# Substitutions in a nanobody designed against a putative Se/S carrier protein-like domain

The target was a protein from Spirochaetota annotated as containing a putative Se/S carrier protein-like domain, and the sequence used may represent only one domain of it.

Target sequence: MNGELRTILTFQSTHHAIAAQDKLQYARIQFVVIPTPVEISSNCGIALSIASADAENARHMLMEPGTPKIDAILAEARILGGKLIVLLPSVDGE

Starting nanobody (VHH) sequence: QVQLVETGGGLVQAGGSLRLSCAASGSLDDFALVGWFRQAPGKEREFVATIFNIDGYTYYADSVKGRFTISRDNGKNMVYLQMHSLKPEDTAIYYCAAFRNGYSGSPDPTTYWGQGTQVTVSS

The predicted pose of the binder on its target:
Amino acid sequence: MNGELRTILTFQSTHHAIAAQDKLQYARIQFVVIPTPVEISSNCGIALSIASADAENARHMLMEPGTPKIDAILAEARILGGKLIVLLPSVDGE
Amino acid sequence: QVQLVETGGGLVQAGGSLRLSCAASGSLDDFALVGWFRQAPGKEREFVATIFNIDGYTYYADSVKGRFTISRDNGKNMVYLQMHSLKPEDTAIYYCAAFRNGYSGSPDPTTYWGQGTQVTVSS
Repeated sequence: MNGELRTILTFQSTHHAIAAQDKLQYARIQFVVIPTPVEISSNCGIALSIASADAENARHMLMEPGTPKIDAILAEARILGGKLIVLLPSVDGE
Repeated sequence: QVQLVETGGGLVQAGGSLRLSCAASGSLDDFALVGWFRQAPGKEREFVATIFNIDGYTYYADSVKGRFTISRDNGKNMVYLQMHSLKPEDTAIYYCAAFRNGYSGSPDPTTYWGQGTQVTVSS
């Protein structure tokens, strides 16, 4: 959807990306599998795009106590003209 | 449900080439991407290359850029990894994997893996 605010989940490893997909599927959160945006440094070529309205629930699921934490970095993006535009990538300077 | 079967592994001398194939038991059209991953003894499985369904975008790990090429045959449910300039460090079990966009009421898994094919690069 044009203008839709997206949250991009990026990962340090393939194992975390797979685990995140399983958790999101279980929570019935829609996600789109995309290449890791070039603006975001990562050791994993797979990223997940979700609606930003789902970001709180997704974060909660990925960091749920009593399960292995999934180390994911969240970035905001917007769909403009069918293209994903990363808005404010931030690491360490948050 | 889809099954993935890798072939084309083997023993090759450093500097040599191999072509890996991944045959899917069904259509890959509904998958967002297909990719190759590898695992060397004692190491975690790592990303090698992916090809996205919608526009054929390809993405490579830095360690294989310029040496490996992923491609897809739309009519045959086949994905390939062409490997050139092989190094002993490329020795690993190579896995094909396919990924769906997630959600909906579907009970189907979003990730499917092959059994792997061994690539051994001798010096």

The site comprised a helical face of the target between Thr14 and Gln25, a loop from Arg28 to Phe31, a strand from Val32 to Pro35, and a further loop leading to the strand residue Ile46. Both chains are numbered sequentially, without an antibody numbering scheme.

All structures and outcomes were computed, and no affinity was measured. Each mutant was made from, and compared with, the best design up to that point, termed the baseline.

## Tyr57Ser/Tyr103Gly

Tyr57Ser/Tyr103Gly improved predicted binding and became the baseline. In CDR2, Tyr57 had rested against target Pro35; serine made no lasting contact, and binder Tyr59 shifted from target Gly45 to Pro35. In CDR3, Gly103 gave up the tyrosine's contacts with target Arg28, Ile29 and Gln30 but kept the backbone hydrogen bond to Gln25. Removing bulk may have let the loops settle more comfortably, although the two contributions could not be separated.

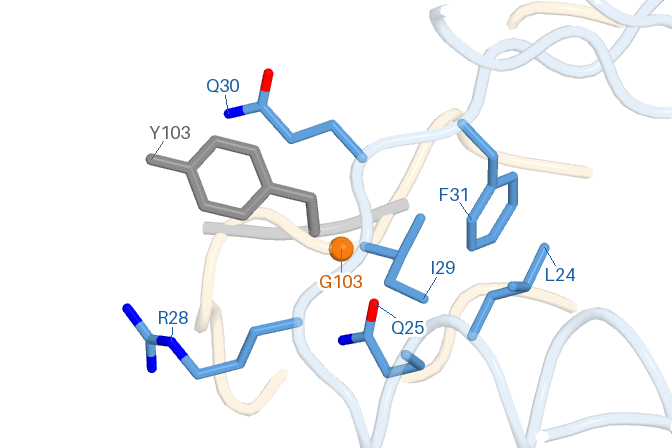
Tyr103Gly beside target Gln25 and Arg28 to Phe31, with the old side chain in gray, the new in orange and target residues in blue. The close-ups each come from a single predicted structure, whose polar contacts are dashed; the text counts only contacts that most of the models share.

## Gly102Glu

Predicted affinity was lower with Gly102Glu, which was discarded. Gly102 in CDR3 had formed a main-chain hydrogen bond with target Phe31. Glutamate lay against target Val32 instead, the Phe31 bond passed to binder Gly103, and binder Leu33 lost contact with target Val33. This shift suggested that the loop had to rearrange to accommodate a side chain at position 102.

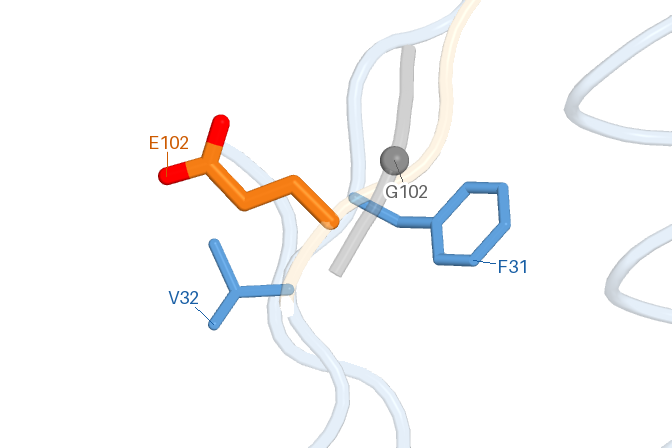
Gly102Glu near target Phe31 and Val32, with the old binder superposed on the new pose.

## Tyr59Ile/Asn101Ser/Gly103Ser

Tyr59Ile/Asn101Ser/Gly103Ser reduced predicted binding and was not kept. Ile59 in CDR2 retained target Pro35 and added Gly45, while Ser101 in CDR3 reproduced the asparagine's contact with target Val32 and its hydrogen bond to the Val33 backbone. Ser103, however, lost the backbone bond to target Gln25, only grazing that residue and Gln30. This was the most visible cost, though not an isolated one.

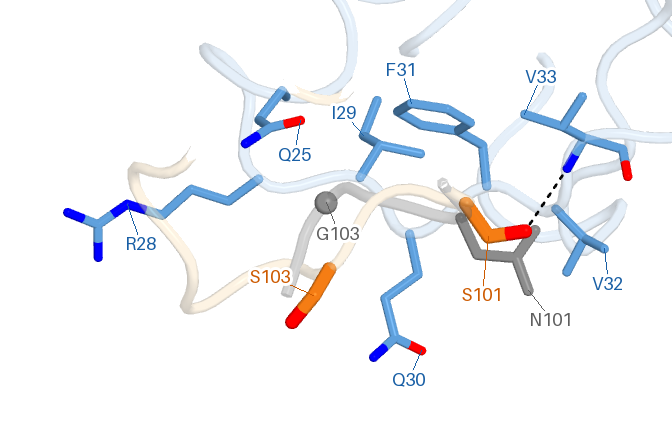
Asn101Ser and Gly103Ser beside target Gln25 and Arg28 to Val33.

## Ser104Tyr

Ser104Tyr left predicted binding essentially unchanged, and the baseline stood. The CDR3 serine had brushed target Gln25 and Gln30, whereas tyrosine lay against Gln30. Covering this polar loop residue with a ring apparently offered little net benefit.

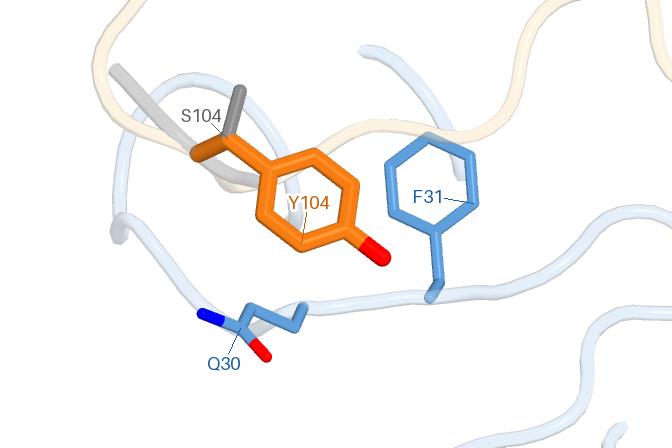
Ser104Tyr near target Gln30 and Phe31.

## Asn101Arg

With Asn101Arg, predicted affinity was far lower, and the mutant was rejected. Asn101 had sat against target Val32 while hydrogen bonding to the backbone of Val33; with arginine, the complex could no longer be modelled reliably. Since serine had preserved both contacts, the position seemed suited to a short polar group, and a long, charged side chain probably could not fit against the strand.

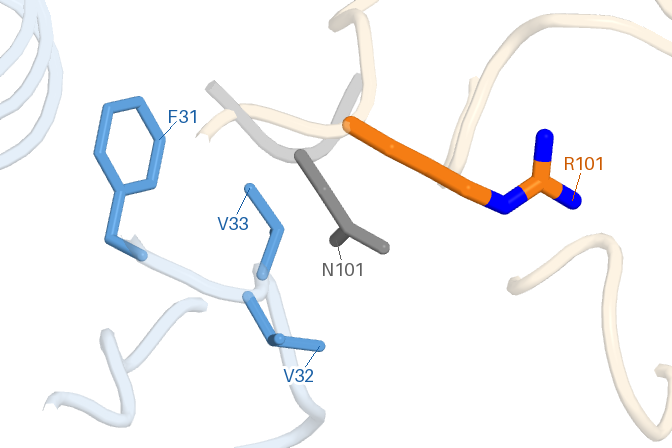
Asn101Arg with target Phe31, Val32 and Val33.

## Thr110Gln

Thr110Gln gave higher predicted affinity and was carried forward. Thr110 in CDR3 had contacted target Gln25 and Phe31. Glutamine kept only Gln25, while binder Leu33 gained contact with target Ile34. A longer, unbranched polar side chain may have suited the glutamine-bearing helix and eased the seating of CDR1, but the contacts did not fully explain the gain.

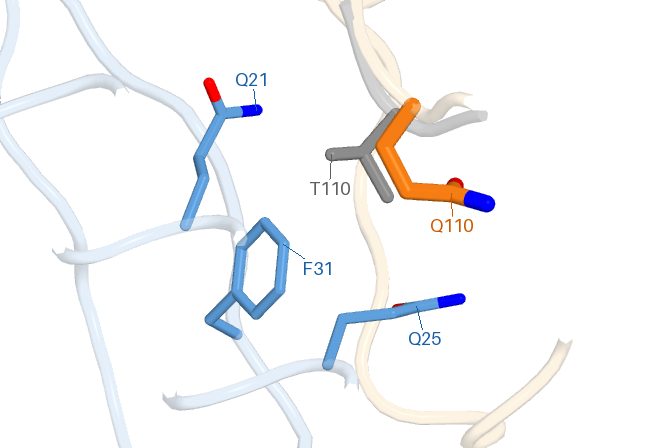
Thr110Gln beside target Gln21, Gln25 and Phe31.

## Asn101Tyr/Ser104His

Asn101Tyr/Ser104His sharply reduced predicted binding and was set aside. In the baseline, Asn101 bonded to the target Val33 backbone and Ser104 now bonded to target Gln25, but the mutant had no dependable placement. Position 104 had earlier tolerated a ring, whereas position 101 had not tolerated arginine, making bulk at 101 the likelier cause.

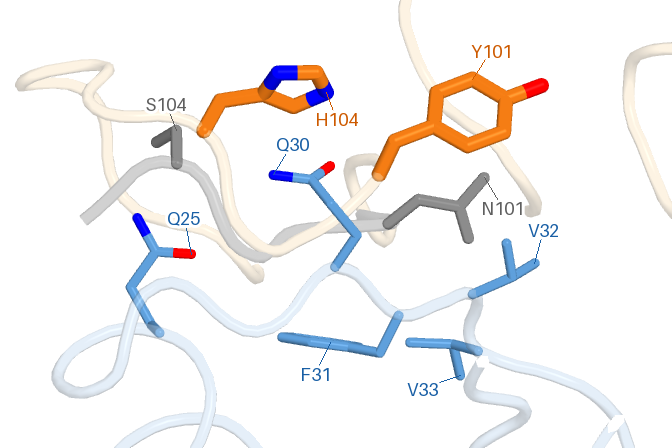
Asn101Tyr and Ser104His with target Gln25 and Gln30 to Val33.

## Gly103Leu/Gly105Tyr/Ser106Asp

Predicted binding was reduced by Gly103Leu/Gly105Tyr/Ser106Asp, so the baseline was retained. The backbone of Gly103 had bonded to target Gln25 and Gln30, and that of Ser106 to Gln25, with Gly105 lightly touching Gln25 and Arg28. Afterwards, Leu103 merely skimmed Gln30, and neither Tyr105 nor Asp106 held a contact. Binder Leu33 also left target Ile34 and Pro35, and binder Phe99 moved from the strand towards the helix. Together, the larger side chains appeared to displace CDR3.

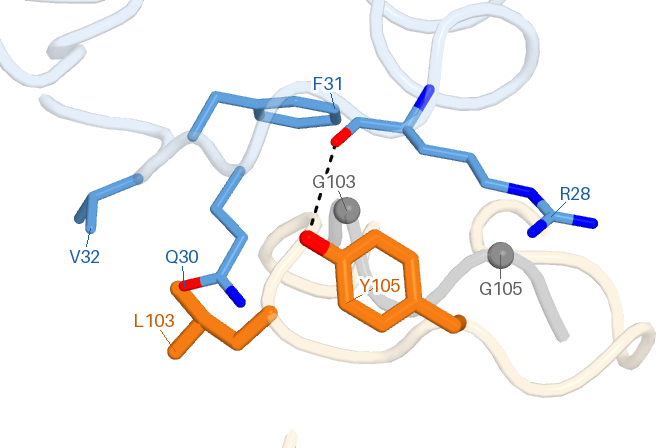
Gly103Leu and Gly105Tyr near target Arg28, Gln30, Phe31 and Val32, with the old binder superposed on the new pose.

## Ile51Met/Phe52Asn/Thr111Asp

Ile51Met/Phe52Asn/Thr111Asp improved predicted binding and was adopted as the baseline. In CDR2, Met51 made a marginal contact with target Pro35 where isoleucine had made none, and Asn52 kept Pro35 but gave up the phenylalanine's contact with Ile34. In CDR3, Asp111 preserved the threonine's hydrogen bond to target Gln21, despite lying near the similarly negative Asp22.

Binder Tyr59 left target Pro35, but framework Phe47 reached target Asn43, and binder Thr50 met target Gly45 and bonded to its backbone. A smaller residue at 52 may have allowed a closer approach to this loop, though the mutant alone could not establish that.

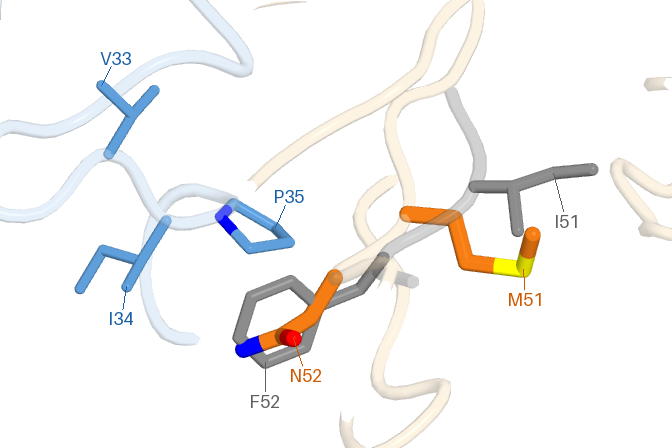
Phe52Asn and Ile51Met beside target Val33, Ile34 and Pro35.

## Leu33Asp

Leu33Asp lowered predicted affinity greatly and was dropped. The CDR1 leucine had covered target Val33, Ile34 and Pro35, and no credible binding mode was found with aspartate. Burying a carboxylate against these nonpolar residues would strip it of water without supplying a partner for its charge, which plausibly explained the loss.

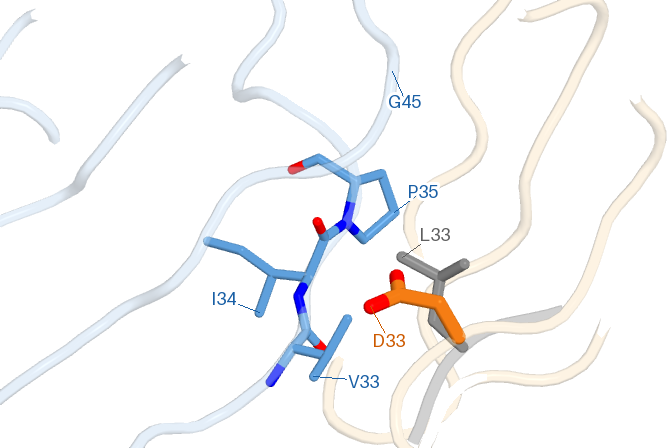
Leu33Asp near target Val33 to Pro35 and Gly45, with the mutant superposed on the earlier design's pose.

## Arg100Leu/Gly102Val/Ser106Arg

Predicted binding fell steeply with Arg100Leu/Gly102Val/Ser106Arg, which was not pursued. Arg100 had only brushed target Phe31 and Val33, but Gly102 and Ser106 had made backbone hydrogen bonds to target Phe31 and Gln25, respectively. The mutant's position on the target was too uncertain to assign contacts. A branched valine at 102 was a reasonable suspect, given the glutamate result, but the other CDR3 substitutions could have contributed.

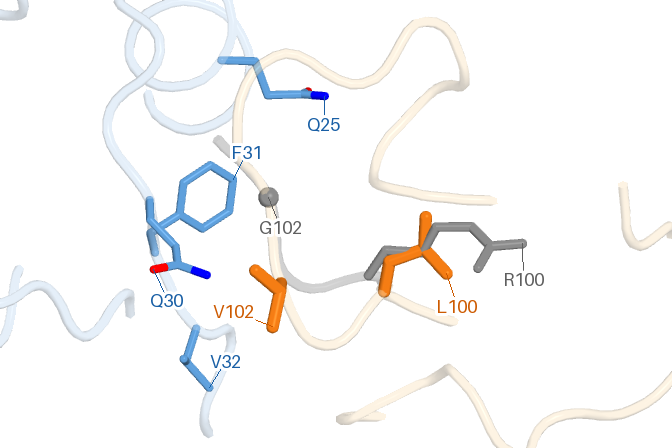
Gly102Val and Arg100Leu with target Gln25 and Gln30 to Val32.

## Asn52Gly

Predicted binding was about the same with Asn52Gly, and asparagine was retained. Its contact with target Pro35 dwindled to a slight touch when the side chain was removed. The amide therefore seemed to contribute little of its own.

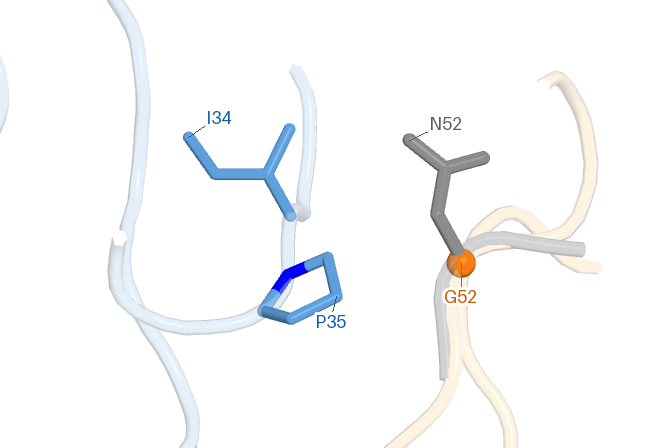
Asn52Gly beside target Ile34 and Pro35.

## Leu33Pro/Gln110Arg/Asp111Leu

Leu33Pro/Gln110Arg/Asp111Leu had much lower predicted affinity and was rejected. Pro33 contacted the same three strand residues as leucine. Arg110 kept target Gln25 but exchanged Gln21 for Phe31, and Leu111 lay against target Ile18, escaping the repulsion from Asp22 but losing the hydrogen bond to Gln21. Binder Tyr59 also lost target Pro37. Disengagement from Gln21 or a proline-constrained CDR1 could each have been responsible.

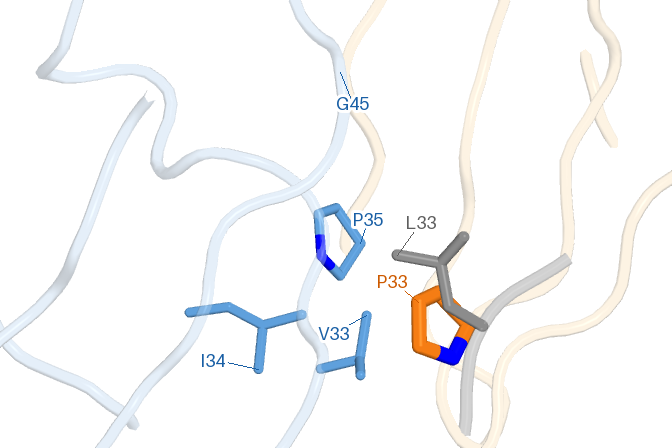
Leu33Pro against target Val33, Ile34, Pro35 and Gly45.

## Phe99Ile/Gly103Thr

A large reduction in predicted binding followed Phe99Ile/Gly103Thr, leaving the baseline in place. Ile99 still contacted target Val33 and Ile46, and Thr103 kept the backbone bond to target Gln25. Binder Ser106 lost its own bond to Gln25, while binder Asp111 was no longer near target Asp22. These modest changes did not account for so large an effect; poorer filling by isoleucine or strain from threonine were possibilities.

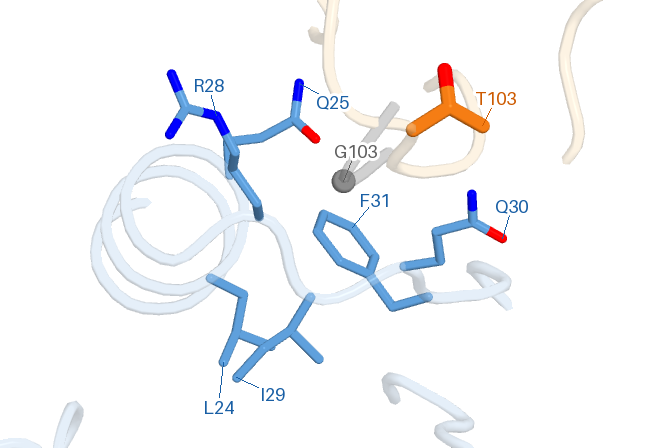
Gly103Thr beside target Leu24, Gln25 and Arg28 to Phe31.

## Ser57Leu/Asn101Asp/Gly102His

Ser57Leu/Asn101Asp/Gly102His reduced predicted binding severely and was discarded. Ser57 had been peripheral, just reaching target Pro35, whereas Asn101 and Gly102 had bonded to the target backbone at Val33 and Phe31. No trustworthy pose remained. Aspartate lacks the side-chain hydrogen-bond donor of asparagine and serine, and histidine added bulk at 102, so either could have disrupted this pairing.

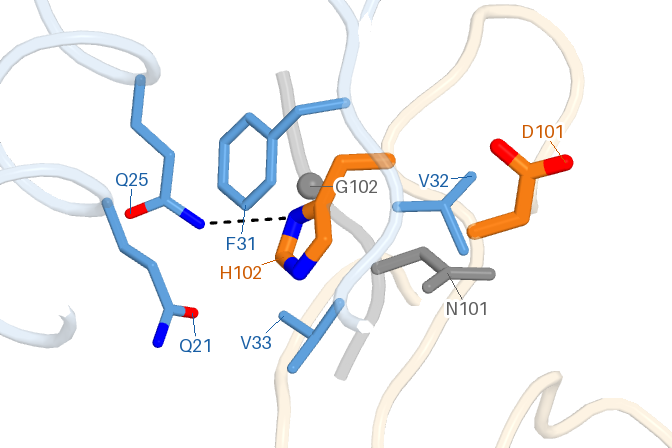
Gly102His and Asn101Asp with target Gln21, Gln25 and Phe31 to Val33.

## Asn52Phe

Restoring the original residue through Asn52Phe made predicted affinity far lower, and the reversion was not kept. Asparagine had contacted only target Pro35, while phenylalanine spanned Val33 to Pro35. Binder Tyr59 regained Pro35, but binder Ala32 lost target Val33, and binder Leu33 lost Ile34 and Pro35. The ring appeared to compete with CDR1 for the strand. Together with the tolerance of glycine, this suggested that asparagine helped mainly by leaving room.

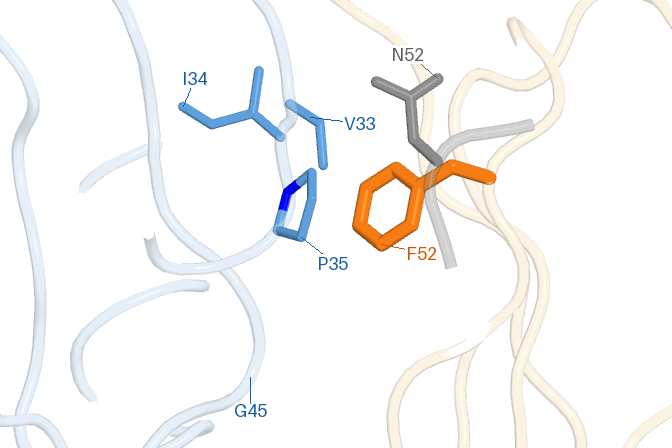
Asn52Phe beside target Val33, Ile34, Pro35 and Gly45.

## Gly105Asp/Gln110Tyr

Gly105Asp/Gln110Tyr reduced predicted binding, and the baseline was maintained. Gly105 had grazed target Gln25 and Arg28; aspartate grazed only Arg28, with no salt bridge evident. Tyr110 kept target Gln25 but lost Gln21, and binder Asp111 lost both its bond to Gln21 and its proximity to Asp22. A backbone bond to Gln25 passed from binder Ser106 to Ser104. Losing hold of Gln21 was a plausible cost.

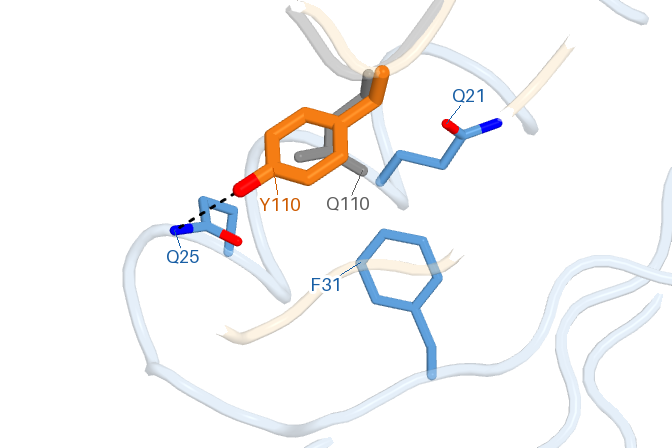
Gln110Tyr near target Gln21, Gln25 and Phe31.

## Gly103Tyr/Gln110Thr

Predicted affinity was much lower for the double reversion Gly103Tyr/Gln110Thr, which was not adopted. Tyr103 kept the backbone bond to target Gln25 and added contact with Gln30. Thr110 left Gln25 for target Phe31 and bonded to Gln21, while binder Asp111 lost its bond to that residue. The result agreed with the earlier preference for glutamine at 110, though the tyrosine's share remained unresolved.

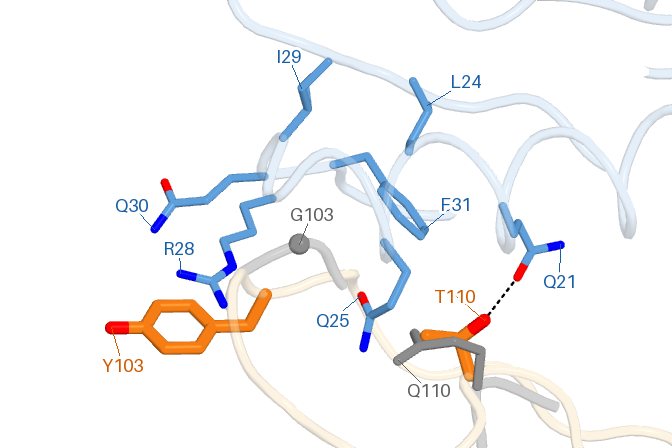
Gly103Tyr and Gln110Thr with target Gln21, Leu24, Gln25 and Arg28 to Phe31.

## Gly105Tyr

Gly105Tyr made no appreciable difference to predicted binding and was not carried forward. Like glycine, tyrosine only skimmed target Gln25 and Arg28. Binder Ser106 lost its backbone bond to Gln25, but Ser104 supplied one, and both Gly103 and Ser104 gained bonds to target Gln30. This tolerance suggested that the earlier loss with Gly103Leu/Gly105Tyr/Ser106Asp arose mainly at 103 or 106, although the baselines differed.

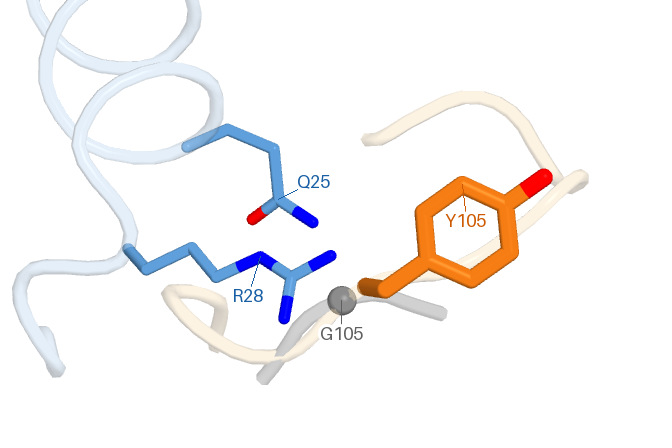
Gly105Tyr near target Gln25 and Arg28.

## The resulting design

The best design carried Ile51Met/Phe52Asn/Tyr57Ser/Tyr103Gly/Thr110Gln/Thr111Asp. Its predicted binding was greatly improved over the starting nanobody, although the interface was modelled with only moderate confidence.

Final sequence: QVQLVETGGGLVQAGGSLRLSCAASGSLDDFALVGWFRQAPGKEREFVATMNNIDGSTYYADSVKGRFTISRDNGKNMVYLQMHSLKPEDTAIYYCAAFRNGGSGSPDPQDYWGQGTQVTVSS

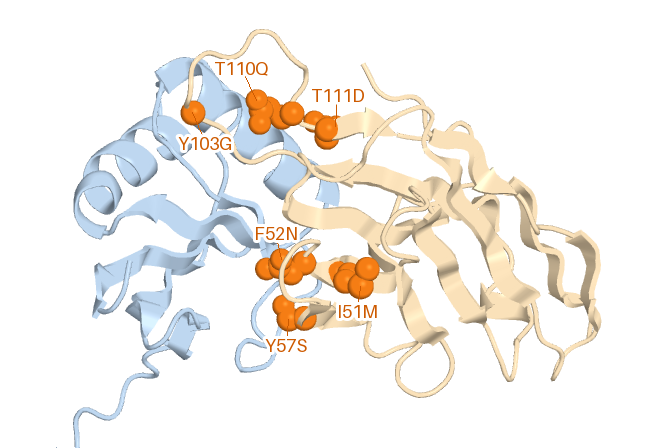
The whole final complex, with the target in pale blue, the binder in pale orange and side chains that differ from the start as orange spheres.

## What the target asks of a binder

The predictions favored nonpolar cover for the target strand, with binder Leu33 across target Val33 to Pro35 and binder Phe99 against Val33 and Ile46. They also favored a small residue at binder position 52, which appeared to leave CDR1 room. In CDR3, the preferred pattern was a short, neutral hydrogen-bond donor at 101, best supported for asparagine, followed by glycines at 102 and 103, allowing bonds to target Val33, Phe31 and Gln25. The evidence at 99 and 103 came only from combined substitutions.

Along the target helix, the models favored binder Gln110 against Gln21 and Gln25, a hydrogen-bonding residue at 111 for Gln21, and a backbone bond to Gln25 from Ser106 or Ser104. Binder Phe37 and Trp113 covered target Thr14, Ile18 and Ile46 between them, while binder Phe47, Thr50 and Tyr59 engaged the target loop from Thr36 to Gly45. Of these five, only Tyr59 was varied, and never alone.

The predictions argued against a negative charge at binder position 33, an aromatic ring at 52, bulk or charge at 101, and side chains at 102 or 103. Tyrosine at 104 or 105 was tolerated without benefit. Overall, they favored compact loops able to reach the target backbone over larger side chains that merely added contact.